# Designing a minibinder for the β-sheet face of GrlR

The surface this binder covers is a stretch of β-sheet on GrlR, a negative regulator of type III secretion from Bradyrhizobium sp. Glycines leave low ground in the sheet, with charged side chains to one side and hydrophobic ones to the other. The 82-residue binder meets it with three strands and their loops. Every structure and outcome here is computed, and none comes from an experiment.

Target sequence: MIRNGLYHITVEMLDGIKGGNQGVMVVRDGTLRGGDSFFYAFGTYTAADGRWKGEVTNQEHSPTFGERPVWERKVVTIGFTGTYTDDAAESDGIALAGKQSIRFKSRLRLLVPD

Starting binder: RELFFERARELERELKEEFGKDIELKAKYNELLGALIAFLWIDDEFVLNYALPADDDSDDFDEEDIEFAIDDVRKEAKDYLR

Co-folded model of the target and the binder:
Amino acid sequence: MIRNGLYHITVEMLDGIKGGNQGVMVVRDGTLRGGDSFFYAFGTYTAADGRWKGEVTNQEHSPTFGERPVWERKVVTIGFTGTYTDDAAESDGIALAGKQSIRFKSRLRLLVPD
Amino acid sequence: RELFFERARELERELKEEFGKDIELKAKYNELLGALIAFLWIDDEFVLNYALPADDDSDDFDEEDIEFAIDDVRKEAKDYLR
């Protein structure tokens, strides 16, 4: 079972252009909640035998430039699969933003266990 | 929305029977997008992230659009499975 706690997360988009993004993610009892400077995230996962998989929705909470109404804020859906250890996890998957599918990788490092 | 969920469950079963792999197809409605979403895992891989948005901003989904969406997912799954 992946440990419940607060994790640091790094995300790398595999489209070859922008570098990665960093944030935090709470992993707890089949739910995910987290964010970074611009997006918040929520989702669910299942985990067993060193492998986990799940889905996450990201929504823009603070636009990079200017303010936008909530209905104009970007939403990205994410599905992933990966592995975990006692204090770390990694994942890869596909993020869908509008019509654009982007492959990504992420790494999680446990900061504060429950 | 119920039709999409029903067809997704049927498609998951169809793919499992035809190919005998560990297949999970998760269907849901995403309120932030106003869209029906399908997520597909095959064995240890995440394979497909698919969305069918509603016409305009309503929650209504045309039955034909739902069937086309499921056919699209089926095609993508089978292309992956070859």
């Amino acid at each position: 079972m992946i440990r419940n706690g607060l994790y640091h997360i790094t995300v790398e988009m595999l489209d070859g252009i922008k570098g990665g993004n960093q944030g935090v993610m709470v992993v707890r009892d089949g739910t995910l909640r987290g964010g970074d400077s611009f997006f918040y995230a929520f989702g669910t996962y299942t985990a067993a035998d060193g492998r986990w998989k799940g889905e996450v929705t990201n929504q823009e909470h603070s636009p990079t430039f200017g303010e936008r109404p909530v209905w104009e804020r970007k939403v990205v859906t994410i599905g992933f699969t990966g592995t975990y250890t006692d204090d770390a996890a990694e994942s890869d998957g596909i993020a869908l933003a509008g019509k654009q599918s982007i492959r990504f990788k992420s790494r999680l490092r446990l900061l504060v266990p429950d | 929305r119920e039709l999409f969920f029903e067809r997704a469950r049927e498609l998951e079963r169809e793919l499992k029977e035809e190919f005998g792999k560990d297949i999970e197809l998760k269907a849901k409605y995403n309120e932030l997008l106003g869209a029906l979403i399908a997520f597909l895992w095959i064995d240890d891989e995440f394979v497909l992230n698919y969305a069918l948005p509603a016409d305009d901003d309503s929650d209504d989904f045309d039955e034909e659009d739902i069937e086309f969406a499921i056919d699209d997912v089926r095609k993508e799954a089978k292309d992956y499975l070859r």

Each mutant makes several changes to the binder and is compared with the baseline, the best design so far.

## The polar edge and the middle strand

The first mutant combines Lys28His, Leu33Val and Asp44Tyr. Lys28 and Asp44 form salt bridges with GrlR's Glu55 and Arg51, respectively, and Leu33 rests on its Val75. The prediction is essentially unchanged, so the baseline stays. Both bridges vanish, though Tyr44 still lies against the arginine and Val33 against the valine. Neither charge pair seems indispensable.

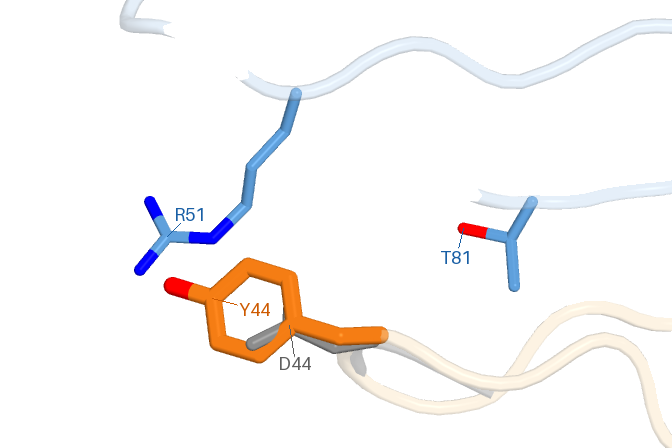
Asp44Tyr beside GrlR's Arg51 and Thr81, with the old side chain gray, the new one orange and target residues blue. In every panel, a dashed line is a polar contact in that particular model; only those that persist from model to model count as bonds in the text.

Asn30Tyr, Phe39Ile and Phe46Met come next. Asn30 hydrogen-bonds to target Thr57, Phe39 covers target Glu55, Thr77 and Gly79, and Phe46 lies over target Gly79, Phe80, Gly93 and Ile94. The predicted loss is large. No reliable binding pose emerges, so the cause is unclear, although removing two rings may leave the glycine-rich surface poorly filled.

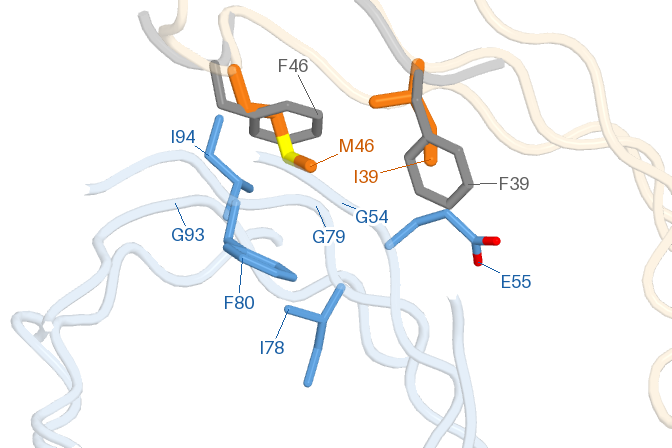
Phe46Met and Phe39Ile, overlaid on the baseline pose, near GrlR's Glu55, Gly79 and Ile94.

Ile37Ser and Phe39Leu both alter the middle strand, where Ile37 grazes target Thr77 and Phe39 reaches from that threonine to target Glu55 and Gly79. This mutant comes out far behind in the prediction. Ser37 makes no lasting contact and Leu39 keeps only the glutamate, suggesting that this strand needs enough bulk to span the sheet.

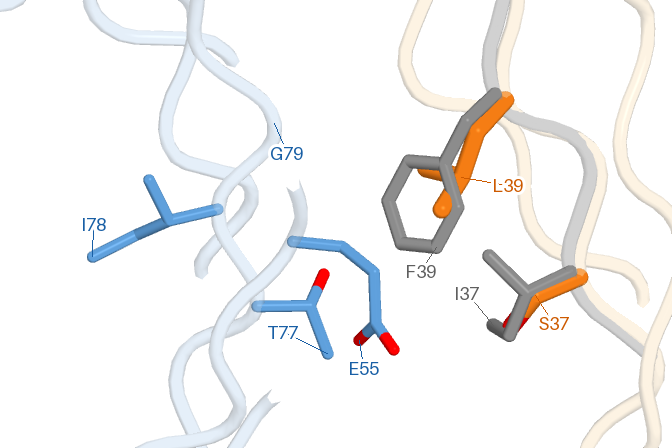
Phe39Leu and Ile37Ser opposite GrlR's Glu55, Thr77, Ile78 and Gly79.

On the first strand, Glu24Pro, Lys26Ser and Lys28His replace three charged residues. Glu24 pairs with GrlR's Lys53, both lysines pair with its Glu55, and Lys26 also hydrogen-bonds to its Thr44. The changes are predicted to destabilize the complex severely, and the binder cannot be placed with confidence. Since His28 is tolerated in the first mutant, the likelier causes are the additional lost charges or a proline disrupting the strand.

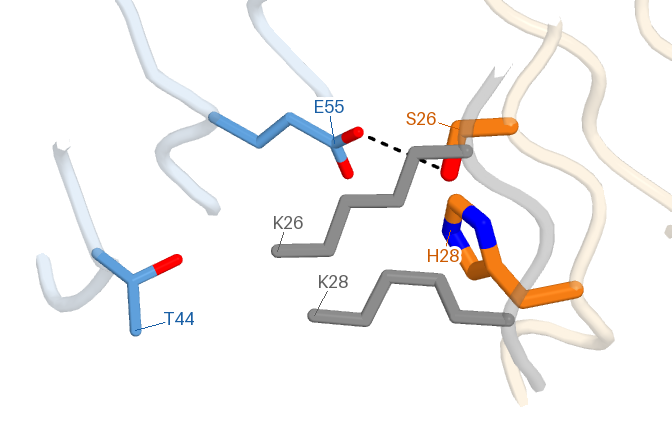
Lys26Ser and Lys28His near GrlR's Thr44 and Glu55.

Trp41Asn is paired with Ala51Arg. Trp41 lies on target Lys53 and Gly54 and hydrogen-bonds to the backbone of target Phe80, while Ala51 only brushes target Leu96. A large predicted loss follows, with no dependable pose. Asparagine probably cannot replace the broad indole ring, though the new arginine may also interfere.

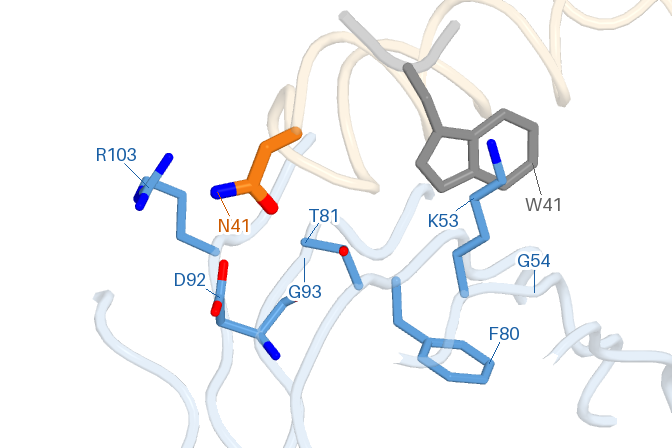
Trp41Asn, overlaid on the baseline pose, near GrlR's Lys53, Gly54 and Phe80.

## The hydrophobic flank and nearby loop

The next mutant carries Leu33Ala, Asn49Val and Glu76Gln. Leu33 contacts target Val75, and Glu76, on a helix, has no stable partner in GrlR. Asn49 hydrogen-bonds to target Thr77 and the Ile94 backbone while resting against target Ile94 and Leu96. The mutant comes out ahead in the prediction, and all three changes enter the baseline.

Val49 gives up the hydrogen bonds but keeps both hydrophobic neighbors, Ala33 makes only light contact, and binder Ile37 settles onto target Thr77. A nonpolar, strand-favoring valine plausibly suits this patch, but its contribution is not isolated.

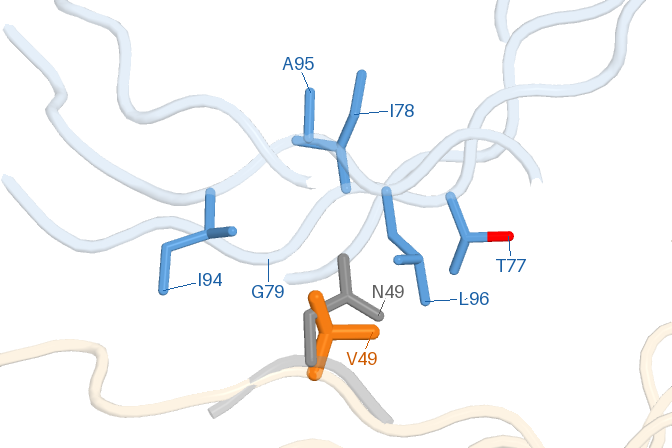
Asn49Val among GrlR's Thr77, Ile94 and Leu96.

Leu32Ala, Trp41Gln and Val49Ile follow. Leu32 nestles against target Phe42, Gln59 and Val75, Trp41 spans target Lys53, Gly54 and Phe80, and Val49 meets target Ile94 and Leu96. The prediction puts this mutant far behind. Ile49 adds contacts with target Thr77 and Ile78, but Ala32 and Gln41 scarcely reach the surface. Shrinking those two side chains probably outweighs the added packing.

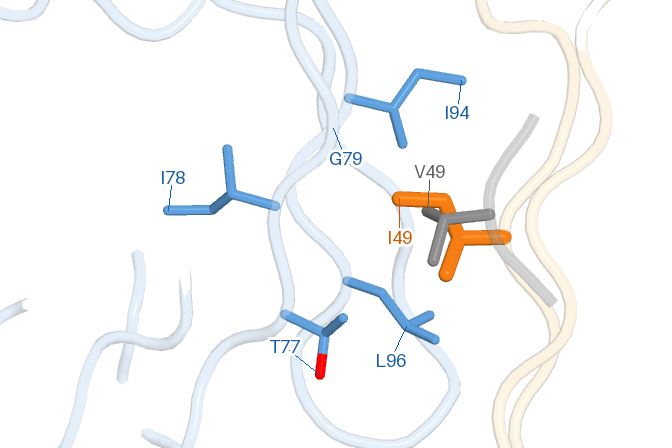
Val49Ile beside GrlR's Thr77, Ile78, Ile94 and Leu96.

## The glycine-rich center

Phe39Tyr adds a hydroxyl to a ring that now covers target Glu55, Thr77, Ile78 and Gly79. With it come Asp55Val and Val73Ile, at binder positions lacking stable target contacts. The prediction stays level, and the changes are not kept. Tyr39 retains the glutamate and threonine, while the other two remain uninvolved. Keeping the ring seems to preserve enough packing.

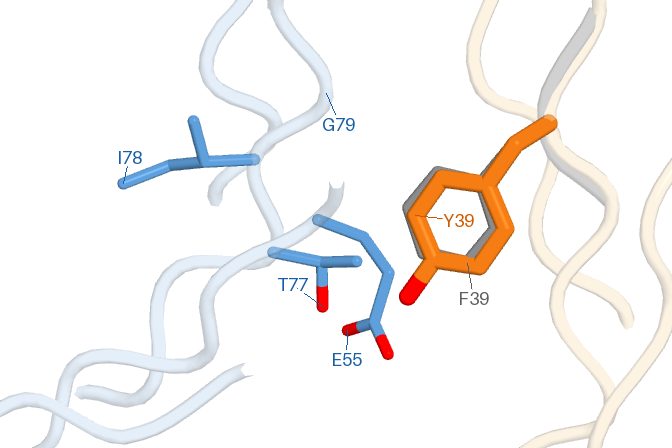
Phe39Tyr over GrlR's Glu55, Thr77, Ile78 and Gly79.

Asp44Thr removes the charge that pairs with target Arg51, and Phe46Tyr extends the ring lying on target Gly79, Phe80, Thr81, Gly93 and Ile94. Together they bring a large predicted loss. Yet the new threonine still contacts the arginine, and Tyr46 keeps its neighbors and hydrogen-bonds to the backbone of target Gly79. The contacts explain little, since the first mutant loses the same salt bridge harmlessly. Burying the hydroxyl may be costly.

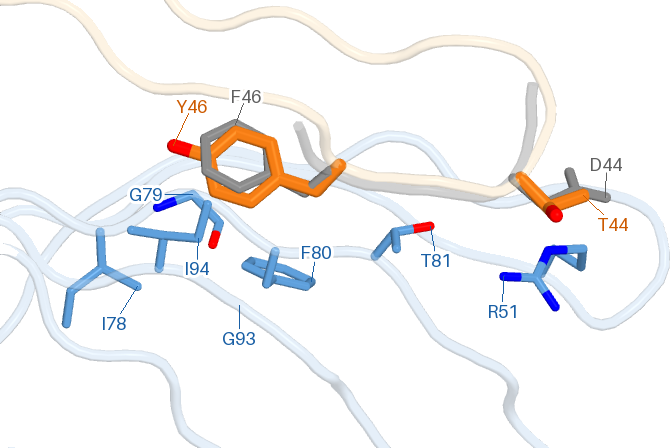
Phe46Tyr and Asp44Thr with GrlR's Arg51, Gly79 and Ile94.

Phe39Tyr and Phe46Ile change the two rings that share target Gly79. The result is a predicted tie, leaving the baseline in place. Tyr39 keeps most of its packing, and Ile46 covers the same residues as phenylalanine while its backbone hydrogen-bonds to target Arg103. Position 46 apparently need not be aromatic.

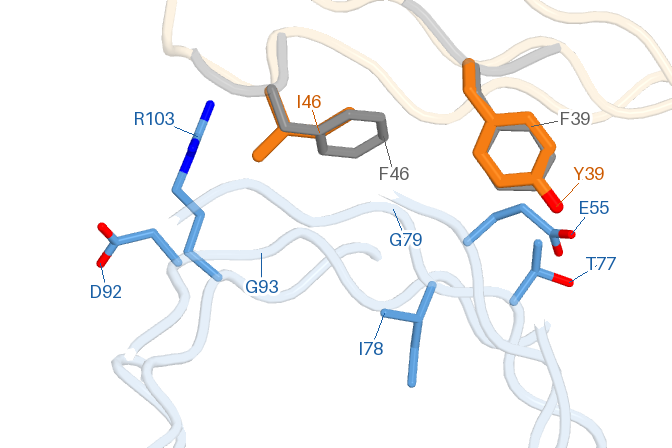
Phe46Ile and Phe39Tyr near GrlR's Glu55, Gly79, Gly93 and Arg103.

Glu24Asp shortens the partner of target Lys53, while Phe39Tyr again alters the ring over target Glu55 and Thr77. Neither gain nor loss is predicted, and neither change is adopted. Asp24 keeps the salt bridge and Tyr39 keeps those two neighbors, so either acid seems adequate at position 24.

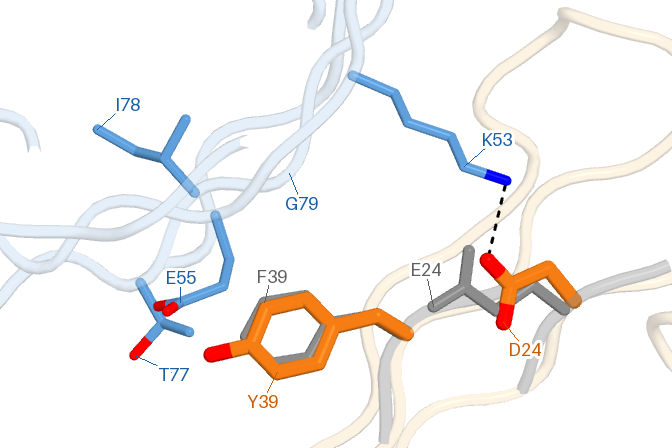
Phe39Tyr and Glu24Asp with GrlR's Lys53, Glu55 and Thr77.

Trp41Asp and Phe46His replace the rings over target Gly54 and Gly93, respectively, both of which also contact target Phe80. The pair is predicted to destabilize the complex greatly. There is no trustworthy pose to inspect, but polar side chains are plausibly poor substitutes where broad nonpolar surfaces cover the sheet.

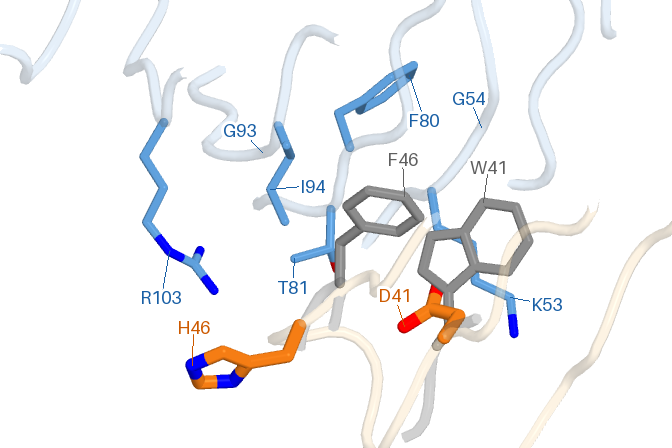
Phe46His and Trp41Asp, overlaid on the baseline pose, near GrlR's Lys53, Phe80 and Gly93.

Another mutant joins Ala33Glu, Phe46Leu and Leu48Phe. Ala33 skims target Val75 and Thr77, Phe46 fills the patch around target Gly79 and Gly93, and Leu48 grazes target Ile94. It falls far behind in the prediction. Glu33 reaches the valine and Phe48 remains peripheral, while Leu46 loses target Phe80 and Thr81. Binder Asn30 and Ile37 also lose contacts, so the damage may be spread across the interface.

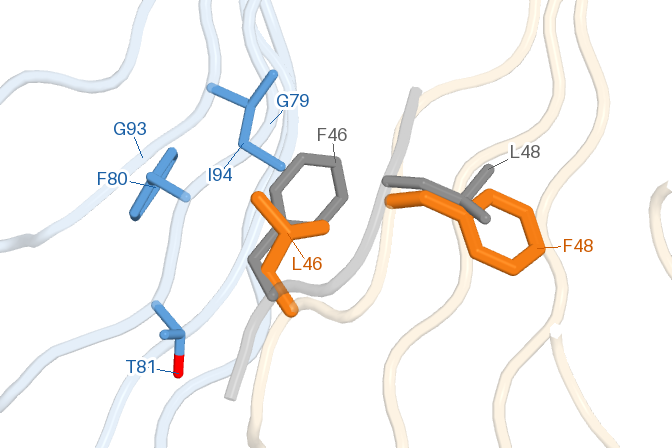
Phe46Leu and Leu48Phe near GrlR's Phe80, Thr81 and Ile94.

Glu45Lys reverses a charge just touching target Thr81, and Phe46Met replaces the ring on the adjacent glycine patch. The prediction hardly moves, so the baseline stands. Lys45 stays marginal, while Met46 retains most of the packing and gains a hydrogen bond from its backbone to target Arg103. This suggests that methionine alone does not account for the second mutant's loss.

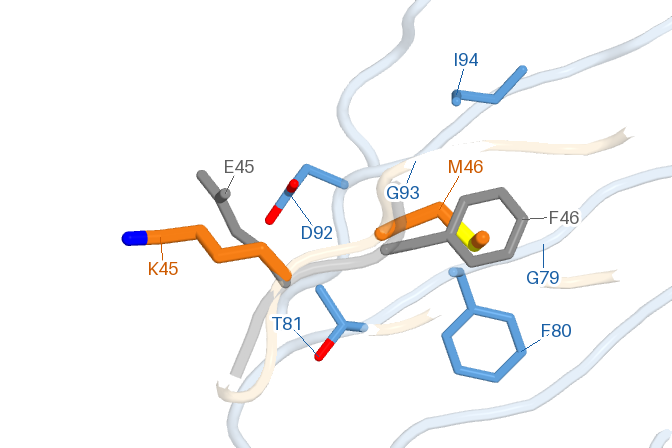
Phe46Met and Glu45Lys beside GrlR's Gly79, Thr81 and Gly93.

Phe39Tyr, Glu45Pro and Phe46Val alter both rings over target Gly79 and the light contact with target Thr81. The predicted loss is large. Tyr39 still packs against the sheet and the Pro45 backbone hydrogen-bonds to that threonine, but Val46 loses nearly all contact. Valine may be too short, or proline may distort the strand that presents it.

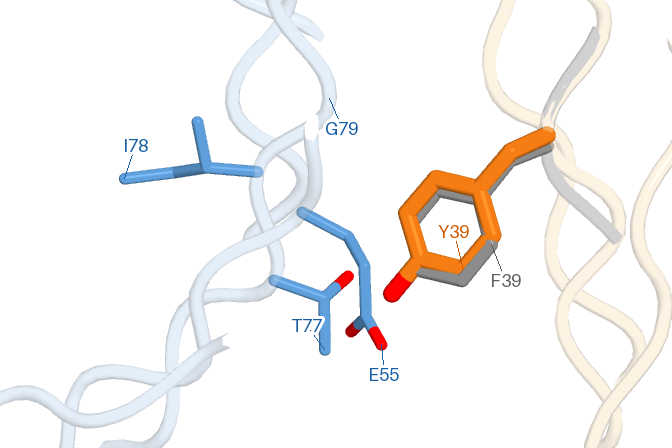
Phe39Tyr facing GrlR's Glu55, Thr77, Ile78 and Gly79.

## Across the sheet and its margins

Leu32Ile, Phe39Asp and Trp41Met change the residues resting on target Phe42, Glu55 and Gly54, respectively. This mutant comes out far behind in the prediction, and it docks differently. Ile32 meets target Phe42 and Thr44, and Asp39 pairs with target Lys53, which Met41 hardly reaches. Losing two rings and placing an acid opposite a glutamate probably undermines the original pose.

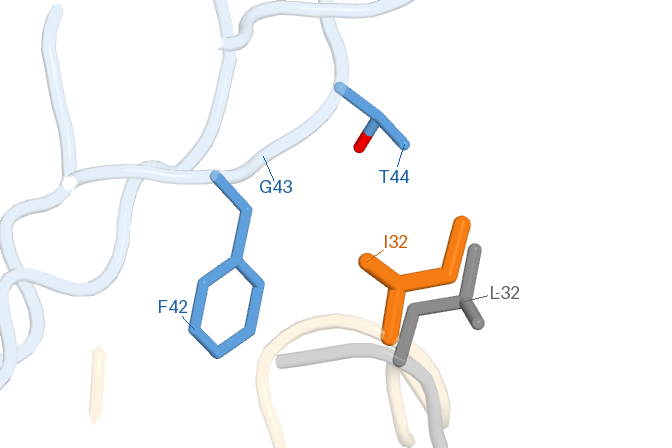
Leu32Ile near GrlR's Phe42, Gly43 and Thr44, with the old binder overlaid on the new pose.

Arg1Met changes the binder's first residue, which has no lasting target contact, and Phe39Tyr changes the ring on target Glu55, Thr77, Ile78 and Gly79. The outcome is a predicted gain, and both join the baseline. Met1 stays off the target, and Tyr39 keeps only the glutamate and threonine. These contacts do not explain the gain, and tyrosine brings no evident benefit in its earlier combinations.

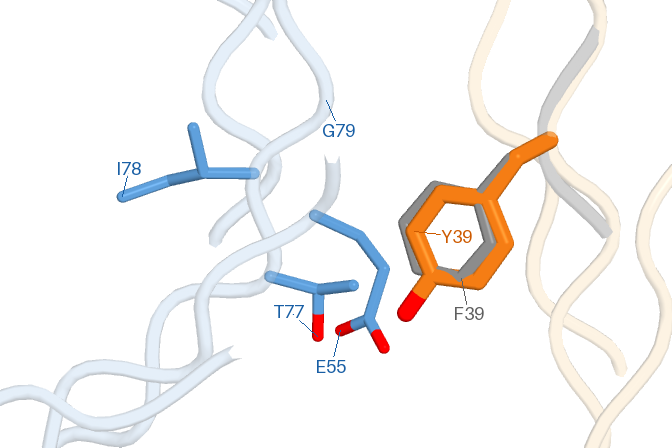
Phe39Tyr against GrlR's Glu55, Thr77, Ile78 and Gly79.

Ala33Ser, Phe46Trp and Tyr50Ile are tried together. Ala33 brushes target Val75 and Thr77, Tyr50 brushes target Leu96, and Phe46 occupies the glycine patch. They are predicted to destabilize the complex sharply, leaving its geometry uncertain. Tryptophan may be too bulky here, though the other changes could contribute.

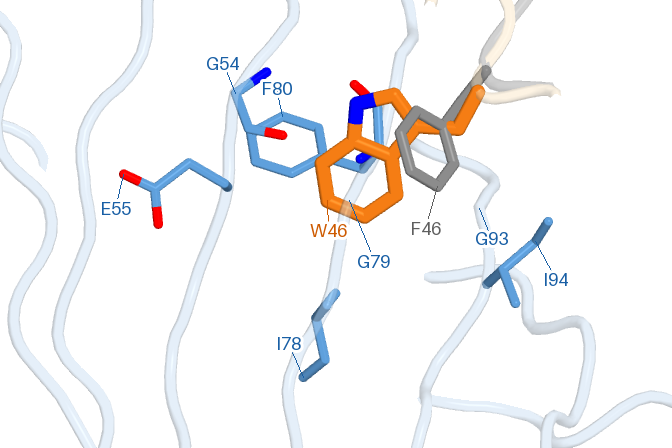
Phe46Trp, overlaid on the baseline pose, near GrlR's Gly79, Phe80, Gly93 and Ile94.

Asn30Leu replaces the hydrogen-bond partner of target Thr57, and Phe46Asp replaces the ring on target Gly79, Phe80, Gly93 and Ile94. A large loss is predicted. Leu30 rests on the threonine, Asp46 trades its packing for a salt bridge with target Arg103, and binder Asp44 switches from target Arg51 to Lys53. The new charge pairs apparently cannot repay the lost hydrophobic cover.

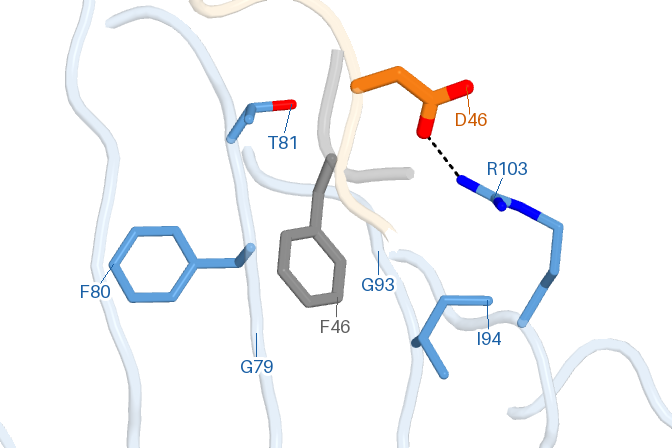
Phe46Asp with GrlR's Gly79, Gly93, Ile94 and Arg103.

## The whole interface

The best design carries Arg1Met, Leu33Ala, Phe39Tyr, Asn49Val and Glu76Gln. It comes out far ahead of the starting binder in the prediction, and its interface is modelled with confidence.

Final binder: MELFFERARELERELKEEFGKDIELKAKYNELAGALIAYLWIDDEFVLVYALPADDDSDDFDEEDIEFAIDDVRKQAKDYLR

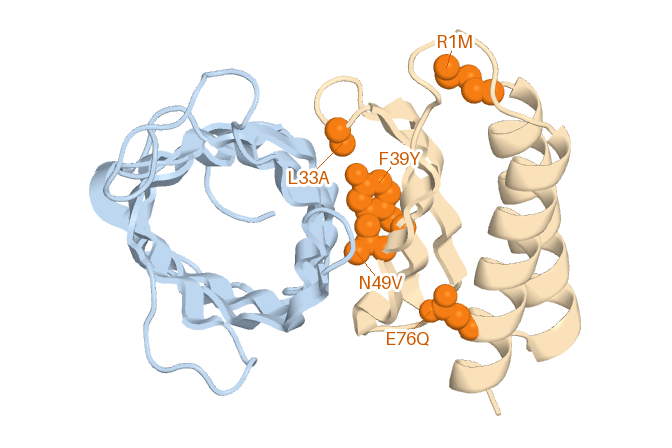
The final complex, with GrlR pale blue, the binder pale orange and side chains that differ from the start as orange spheres.

The predictions favor a binder that covers GrlR's glycine-rich center with substantial, largely nonpolar side chains. That means phenylalanine or tyrosine at binder position 39, tryptophan at 41, and phenylalanine at 46, where isoleucine or methionine can also serve. On the flanks, they favor keeping Leu32 against target Phe42 and Val75, and Val49 against target Ile94 and Leu96.

Along the polar edge, the favored design keeps an acid at 24 for target Lys53, Lys26 for target Glu55 and Asn30 for target Thr57. The salt bridges from binder positions 28 and 44 appear more dispensable.

The predictions argue against smaller side chains at 32, 39 and 41, against polar or oversized ones at 46, and against prolines in the contacting strands. Because every mutant combines changes, these preferences are inferences from the overall pattern, in which a new hydrogen bond or salt bridge does not appear to make up for uncovering the center of the sheet.